# A minibinder against a bacterial corrinoid adenosyltransferase

The target was a bacterial corrinoid adenosyltransferase, and the starting design was a helical minibinder of 66 residues.

Target sequence: MSRLYTGTGDGGQTSLLVGGRISKADPRVESYGTVDELNVAIGLARVQAAQSIPPSKQRDAMLETLNSIQDALIRLAADLASGGKGPVSLCEQDVSAIEGEIDSITAELPALSNFLLPGVTSSEITFHQCRVVCRRAERRVAALPDNPPHHGLVYLNRLSDLMFTMARLSIQLEGASPRVWRPAPKTS

Starting sequence: DRRELRREIRESLEENPEAVVYLVLKLHAQGKSDEEILREVVRRFPGLDSDPETLSIAYESYYKIV

Co-folded model of the target and the binder:
Amino acid sequence: MSRLYTGTGDGGQTSLLVGGRISKADPRVESYGTVDELNVAIGLARVQAAQSIPPSKQRDAMLETLNSIQDALIRLAADLASGGKGPVSLCEQDVSAIEGEIDSITAELPALSNFLLPGVTSSEITFHQCRVVCRRAERRVAALPDNPPHHGLVYLNRLSDLMFTMARLSIQLEGASPRVWRPAPKTS
Amino acid sequence: DRRELRREIRESLEENPEAVVYLVLKLHAQGKSDEEILREVVRRFPGLDSDPETLSIAYESYYKIV
Repeated sequence: MSRLYTGTGDGGQTSLLVGGRISKADPRVESYGTVDELNVAIGLARVQAAQSIPPSKQRDAMLETLNSIQDALIRLAADLASGGKGPVSLCEQDVSAIEGEIDSITAELPALSNFLLPGVTSSEITFHQCRVVCRRAERRVAALPDNPPHHGLVYLNRLSDLMFTMARLSIQLEGASPRVWRPAPKTS
Repeated sequence: DRRELRREIRESLEENPEAVVYLVLKLHAQGKSDEEILREVVRRFPGLDSDPETLSIAYESYYKIV
């Protein structure tokens, strides 16, 4: 009888893609587990954007970028799981592509004049979820004692900026208005 | 152009990102206008550009600090 579960991880241990077994609490396991969680969040944002944002060239370009991000996150998770010894990794060009997307989208957005409150549209809020999960993934990768992938760290740093930027773009493409933090009426 | 200006502002802000953002947060919470806030920010941090884009980047930077 074939089982979906094996029991080999029940003691809090897991296997690396390359090498032996380590604790599930090990920073390396946490790092690629959190990158996997981020990839799921990106997938949710992609599904929501496809459903909620009216068809346009900008929406289609957004969906294509999210596909490229998920490809990059698979490579990053595999790189982390292999301790940098596997066949795939991120490179400078992956970082440059994200930076280019941030700049391109920012050019289409007005300057901010307030602190923003997340939670205007369902698509926009899923990009903010990606943003905060990405920040946690970055912390987990930065916590690695050995072999933190340099381009992976930079990529995650830039990706959280892109998720913020895409959240703003989503509101604009849906014809909605951002929510802003309103200071209490005050005198001094 | 705007892209280059933003890059220069980010580089200058990186010297004291938390201090700049907290000042903007404080003044914004007091109900100061963007013009008033920008004037005080540049006075306190003279390396920052006086262009309104400085405040835009400060507002963005909150989400990178917290």

The design lay along a target loop running from Leu109 to Leu116. Binder helix 1 met target Asp103 and Thr106, while helix 2 covered Phe115 and Trp181. Helix 4 followed the loop to Phe164, and the binder's C-terminal end reached Asp161 and Arg135. All structures and outcomes here were computed, and none was checked by experiment.

## The helix 4 face and the Trp181 edge

Ala29→Leu/Glu60→Asp/Lys64→Arg, the first step, greatly weakened predicted binding. Binder Ala29 had touched target Trp181, Glu60 had rested against Leu112 and Phe164, and Lys64 had formed a salt bridge with Asp161. Although the charges were preserved, the variant could not be placed reliably, and no single mutation could be blamed.

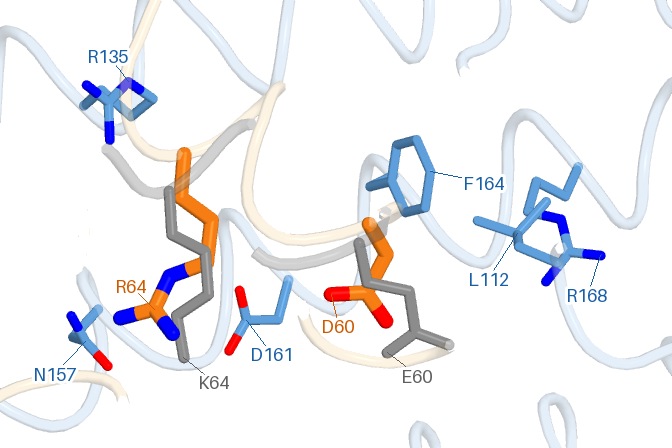
Lys64→Arg and Glu60→Asp near target Leu112, Arg135, Asp161 and Phe164, with old side chains in gray, new ones in orange and target residues in blue. In every panel, a dashed line is a polar contact in that particular model; a bond that most other predictions lack is treated as absent in the text.

The Ala29→Ile substitution was roughly neutral for predicted affinity, so the starting design remained the running best. Isoleucine met target Trp181 as alanine had, suggesting that this edge had room for a larger group but offered it little extra.

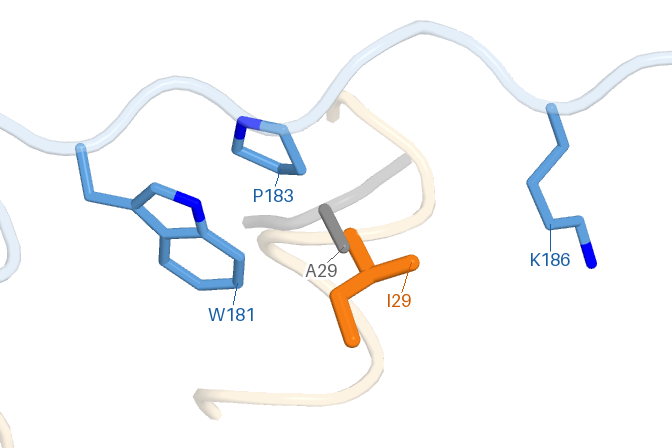
Ala29→Ile beside target Trp181, Pro183 and Lys186.

## Helix 1 and the Asp103 helix

The predicted affinity conferred by Arg2→Trp about equalled that of the running best, and the mutation was not kept. Arginine had hydrogen-bonded to the backbone of target Thr106 and Leu109. Tryptophan lay against Thr106 and Ala107 instead, while binder Arg6 lost Thr106. The broad ring may have made up for the missing bonds.

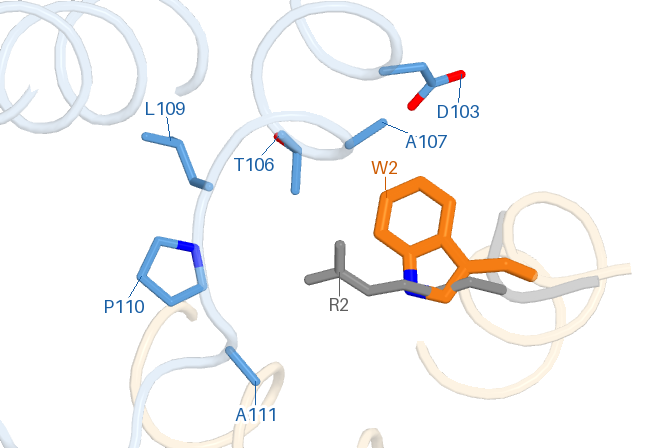
Arg2→Trp near target Thr106, Ala107 and Leu109.

What Arg2→Tyr/Asp34→Thr/Glu60→Leu did to predicted binding was weaken it severely. It replaced the arginine that bonded to target backbone, an aspartate grazing target Ser113, and the glutamate against Leu112 and Phe164. No dependable binding arrangement emerged to show which change mattered.

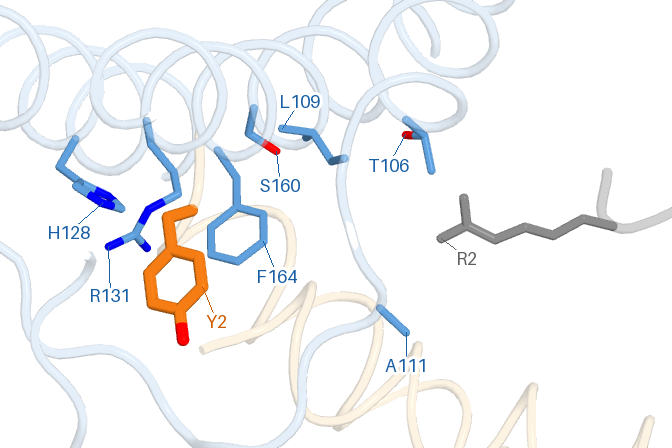
Arg2→Tyr, laid onto the earlier design's pose, near target Thr106, Leu109 and Ala111.

The Arg3→Ala substitution left predicted affinity about where it was and was set aside. Alanine gave up arginine's packing and salt bridge with target Asp103, while binder Ala29 picked up Pro183. That salt bridge was apparently dispensable.

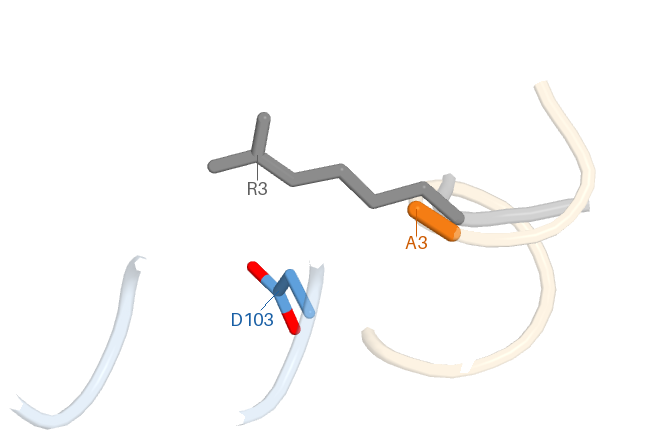
Arg3→Ala opposite target Asp103.

With Arg3→Ile, predicted affinity exceeded that of the running best, and the mutation was carried forward. Isoleucine nestled against target Asp103 and Thr106, and binder Arg7 took over the salt bridge to Asp103. Unlike alanine, the branched side chain probably had enough bulk to cover the target helix, with a neighbour now supplying the charge.

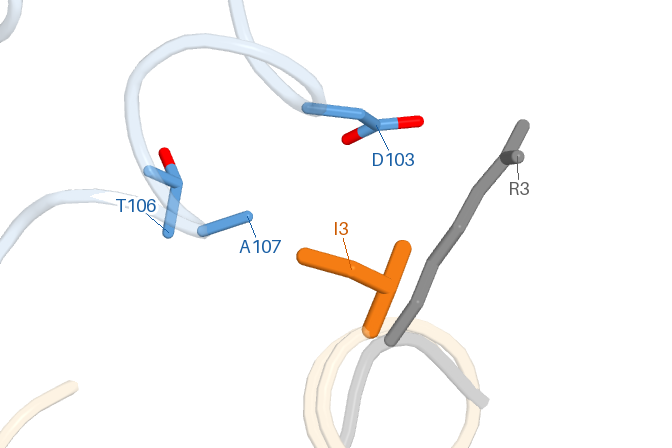
Arg3→Ile beside target Asp103, Thr106 and Ala107.

## Around the Leu112–Phe115 stretch

Val24→Ile/Leu25→Phe/Glu60→Phe sharply weakened predicted binding. Binder Val24 and Leu25 had covered target Phe115, with Leu25 also reaching Trp181, and Glu60 had met Phe164. All three side chains grew, so crowding was plausible, but the modelled complex was too uncertain to locate it.

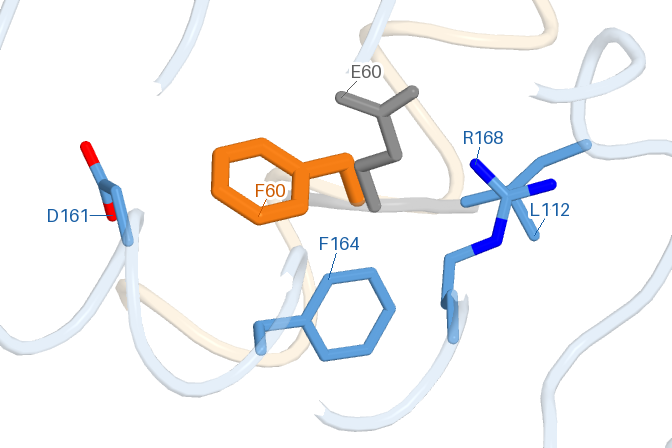
Glu60→Phe near target Leu112, Asp161, Phe164 and Arg168.

The Arg6→Pro/Tyr59→Leu/Ile65→Leu substitutions greatly reduced predicted affinity and left no credible placement. Binder Arg6 had touched target Thr106, Tyr59 had spanned Leu112 through Phe115, and Ile65 had only brushed Arg135. Proline could have disrupted helix 1, and leucine might have covered less of the loop than tyrosine, but the effects were not separated.

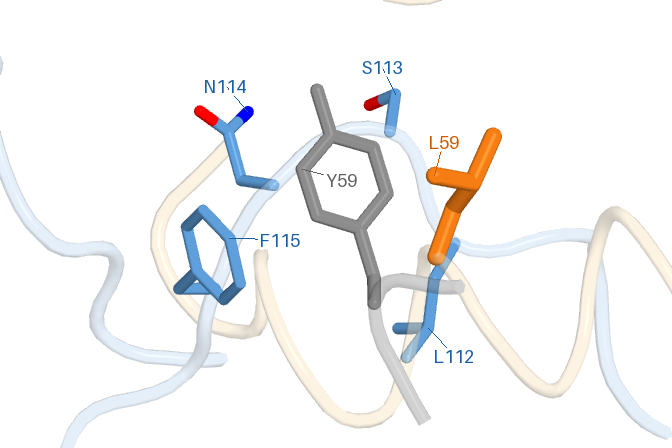
Tyr59→Leu, laid onto the earlier design's pose, beside target Leu112, Ser113, Asn114 and Phe115.

The predicted affinity conferred by Ser56→Val fell far below that of the running best. Serine had fitted against target Ala111 and Leu112 and hydrogen-bonded to the Leu112 backbone. Valine has no hydroxyl and is bulkier, either of which could explain why this one mutation left the binder without a reliable position.

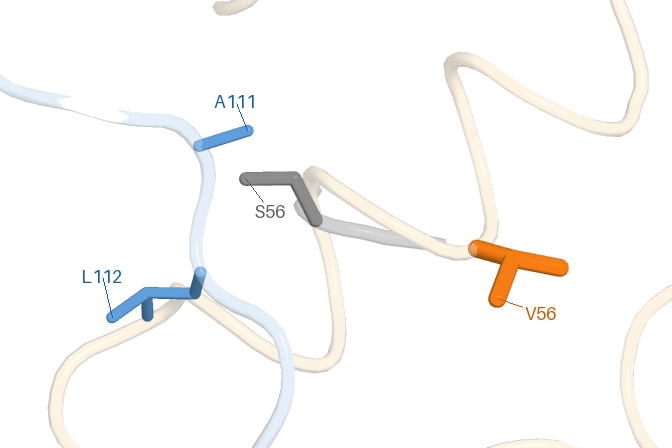
Ser56→Val, laid onto the earlier design's pose, beside target Ala111 and Leu112.

## The flanks of the target loop

What Arg2→His did to predicted binding was weaken it greatly. The hydrogen bonds to the backbone of target Thr106 and Leu109 disappeared, and histidine found no lasting partner. Binder Ile3 also lost Thr106, and Ser56 lost its packing with Ala111 and Leu112. Histidine seemed to offer neither arginine's reach nor tryptophan's compensating surface.

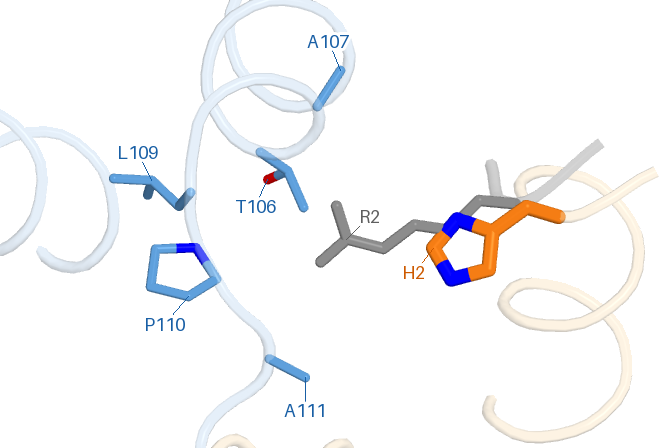
Arg2→His near target Thr106, Ala107 and Leu109.

The Tyr62→Asn substitution reduced predicted affinity. Asparagine still touched target Phe115, and binder Tyr59 and Tyr63 gained hydrogen bonds to Ser113 and Arg131. However, binder Arg2 lost its bonds to the target backbone and Ile3 lost Thr106. A small polar group was probably a poorer partner for Phe115 and may have let the binder shift.

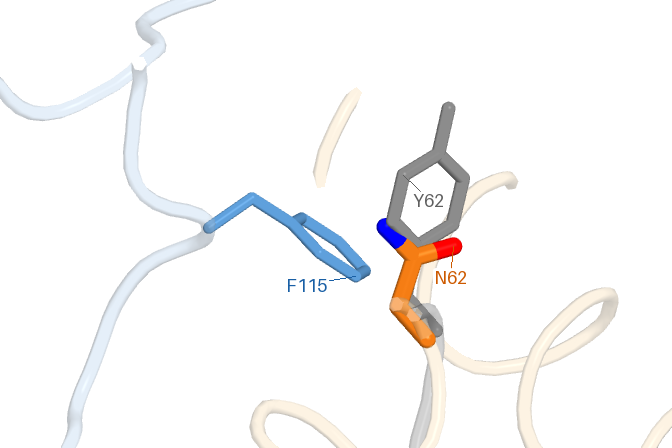
Tyr62→Asn beside target Phe115.

Tyr62→Phe gave about the same predicted affinity as the running best and was not adopted. The ring stayed against target Phe115, although binder His28 lost its hydrogen bond to Asn114 and its contact with Pro183. Together with the asparagine result, this suggested that the ring mattered more than the hydroxyl.

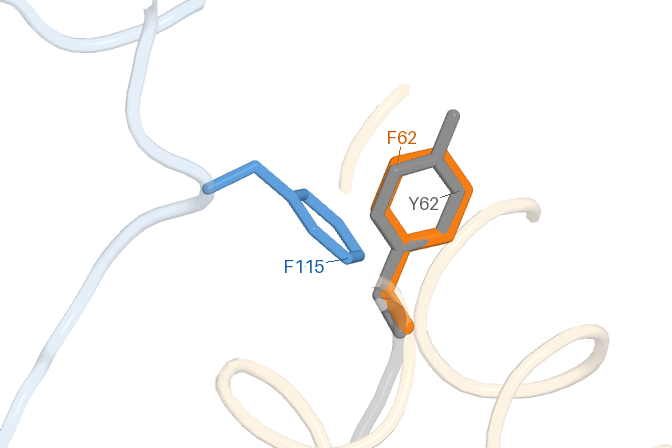
Tyr62→Phe beside target Phe115.

What Asp34→Asn did to predicted binding was strengthen it, and this variant became the running best. On binder helix 3, aspartate had only skimmed target Ser113, whereas asparagine hydrogen-bonded to its backbone. The likely reason was that an amide can donate a hydrogen bond to a backbone carbonyl, which a charged carboxylate cannot.

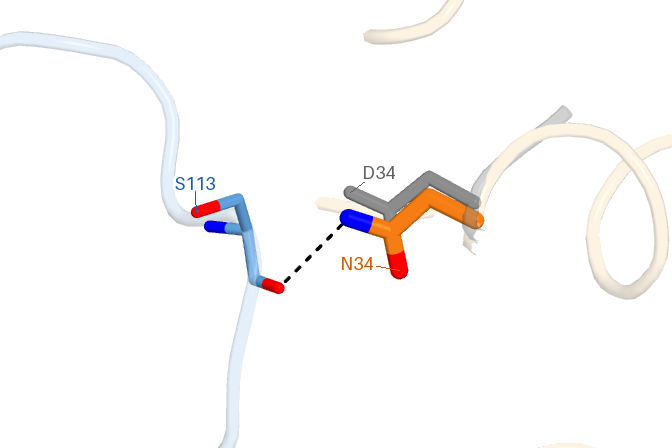
Asp34→Asn beside target Ser113.

## Phe164, Arg135 and the rim

The Arg6→Ile/Pro17→Val/Glu60→Ala substitutions enhanced predicted affinity, and all three were carried forward. Binder Ala60 kept target Phe164 but let go of Leu112. Ile6 touched Thr106 more lightly than arginine had, position 17 stayed away from the target, and Ile3 gained Ala107. Removing a charge beside hydrophobic Phe164 may have helped, though that change was never tested alone.

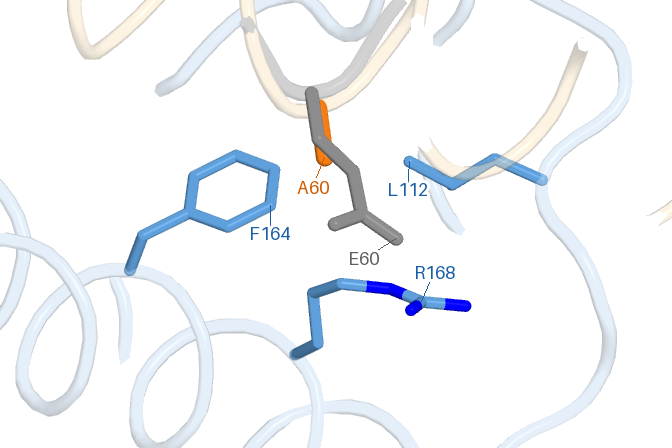
Glu60→Ala near target Leu112, Phe164 and Arg168.

The predicted affinity conferred by Glu53→Ser/Leu55→Lys/Val66→Ile trailed that of the running best by a wide margin. Binder position 53 lost a faint contact with target Ala111, Lys55 came to the edge of Leu112 and Ser113, and Ile66 kept its backbone bond to Arg135. Binder Asn34 gained packing with Ser113, but the Arg2 bond to Leu109, the Ile3 contact with Ala107 and the His28 bond to Asn114 were lost. These scattered changes did not identify a cause.

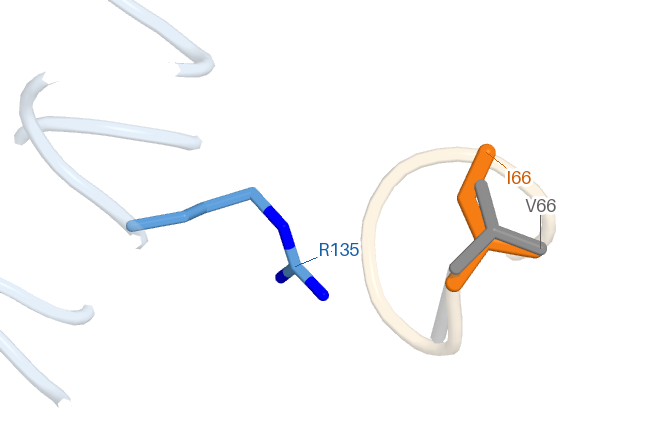
Val66→Ile beside target Arg135.

Glu15→Pro/His28→Tyr/Asn34→Asp markedly weakened predicted binding. Binder position 15 made no lasting target contact in either form, and Tyr28 retained histidine's interactions with target Asn114, Phe115, Trp181 and Pro183. Asp34 lost the hydrogen bond to the Ser113 backbone. That reversal of the earlier gain probably contributed, but the contacts did not explain so large a drop.

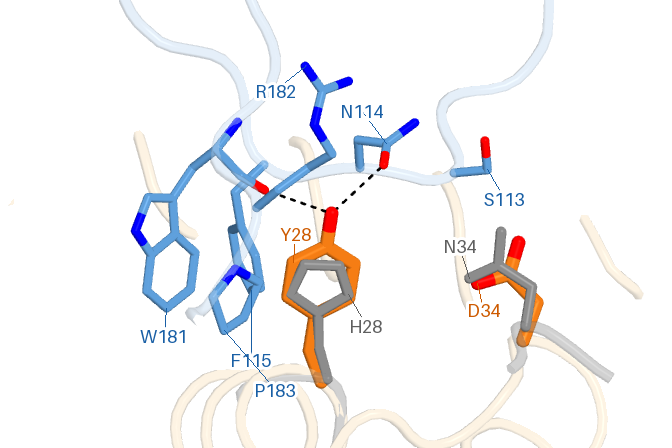
His28→Tyr and Asn34→Asp near target Ser113, Asn114, Phe115, Trp181 and Pro183.

The Ala29→Ile/Ala60→Leu/Lys64→Glu substitutions reduced predicted affinity steeply, with no trustworthy complex. Binder Ala29 had been just within reach of target Pro183, and isoleucine had been tolerated there earlier, so the other mutations were likelier causes. Leucine added bulk beside Phe164, and glutamate put a negative charge where lysine had paired with Asp161.

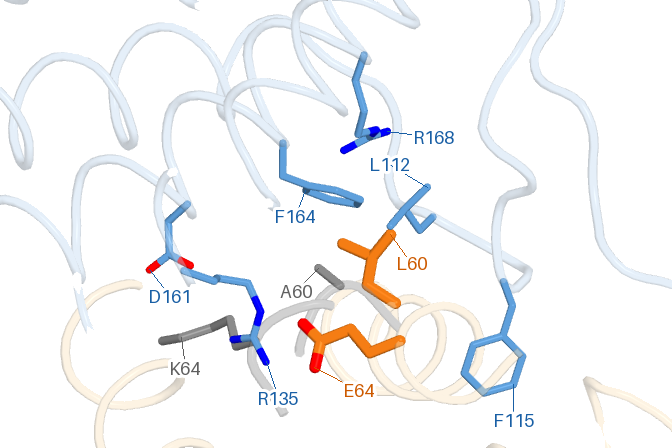
Lys64→Glu and Ala60→Leu, laid onto the earlier design's pose, near target Arg135, Asp161 and Phe164.

With Asp1→Ser/Leu25→Phe/Ile65→Val, predicted affinity rose above that of the running best, and all three mutations were kept. Binder Phe25 met target Phe115 and Trp181 as leucine had, perhaps fitting those rings better. Position 1 remained off the interface, while Val65 lost isoleucine's backbone bond to Arg135 and merely grazed it. The gain could not be assigned to one mutation, but it showed that Phe25 could be accommodated despite its earlier failure alongside Ile24 and Phe60.

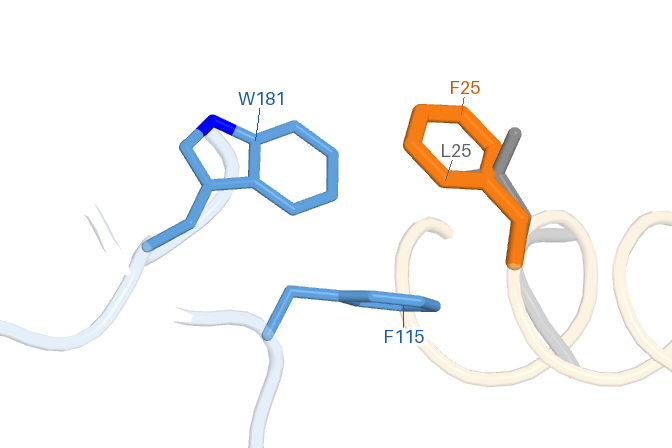
Leu25→Phe beside target Phe115 and Trp181.

## The resulting interface

That step gave the best design overall, with a confidently modelled interface and predicted binding far stronger than at the start. It carried Asp1→Ser/Arg3→Ile/Arg6→Ile/Pro17→Val/Leu25→Phe/Asp34→Asn/Glu60→Ala/Ile65→Val.

Final sequence: SRIELIREIRESLEENVEAVVYLVFKLHAQGKSNEEILREVVRRFPGLDSDPETLSIAYASYYKVV

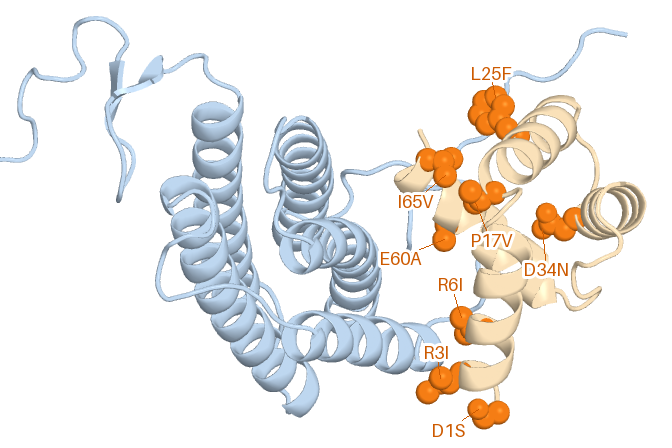
The whole final complex, with the target in pale blue, the binder in pale orange and side chains that differ from the start as orange spheres.

The predictions favored a binder that hydrogen-bonded to the exposed backbone of the target loop. Binder Arg2 reached target Ala107 and Leu109, small polar Ser56 bonded to Leu112, Asn34 to Ser113, and Tyr63 to Leu116. Around target Phe115 and Trp181, the favored surface was aromatic, made of binder Phe25, His28, Tyr59 and a tyrosine or phenylalanine at position 62.

On the target's Asp103 helix, the models preferred hydrophobic Ile3, with binder Arg7 and Arg10 providing the salt bridges. At the other end, the best design placed small Ala60 against target Phe164, paired Lys64 with Asp161, and offered C-terminal backbone to Arg135.

Single mutations argued against histidine at binder position 2, aspartate at 34, valine at 56 and asparagine at 62. The predictions also disfavored variants with leucine or phenylalanine at 60, leucine at 59 or glutamate at 64, although those appeared only alongside other mutations.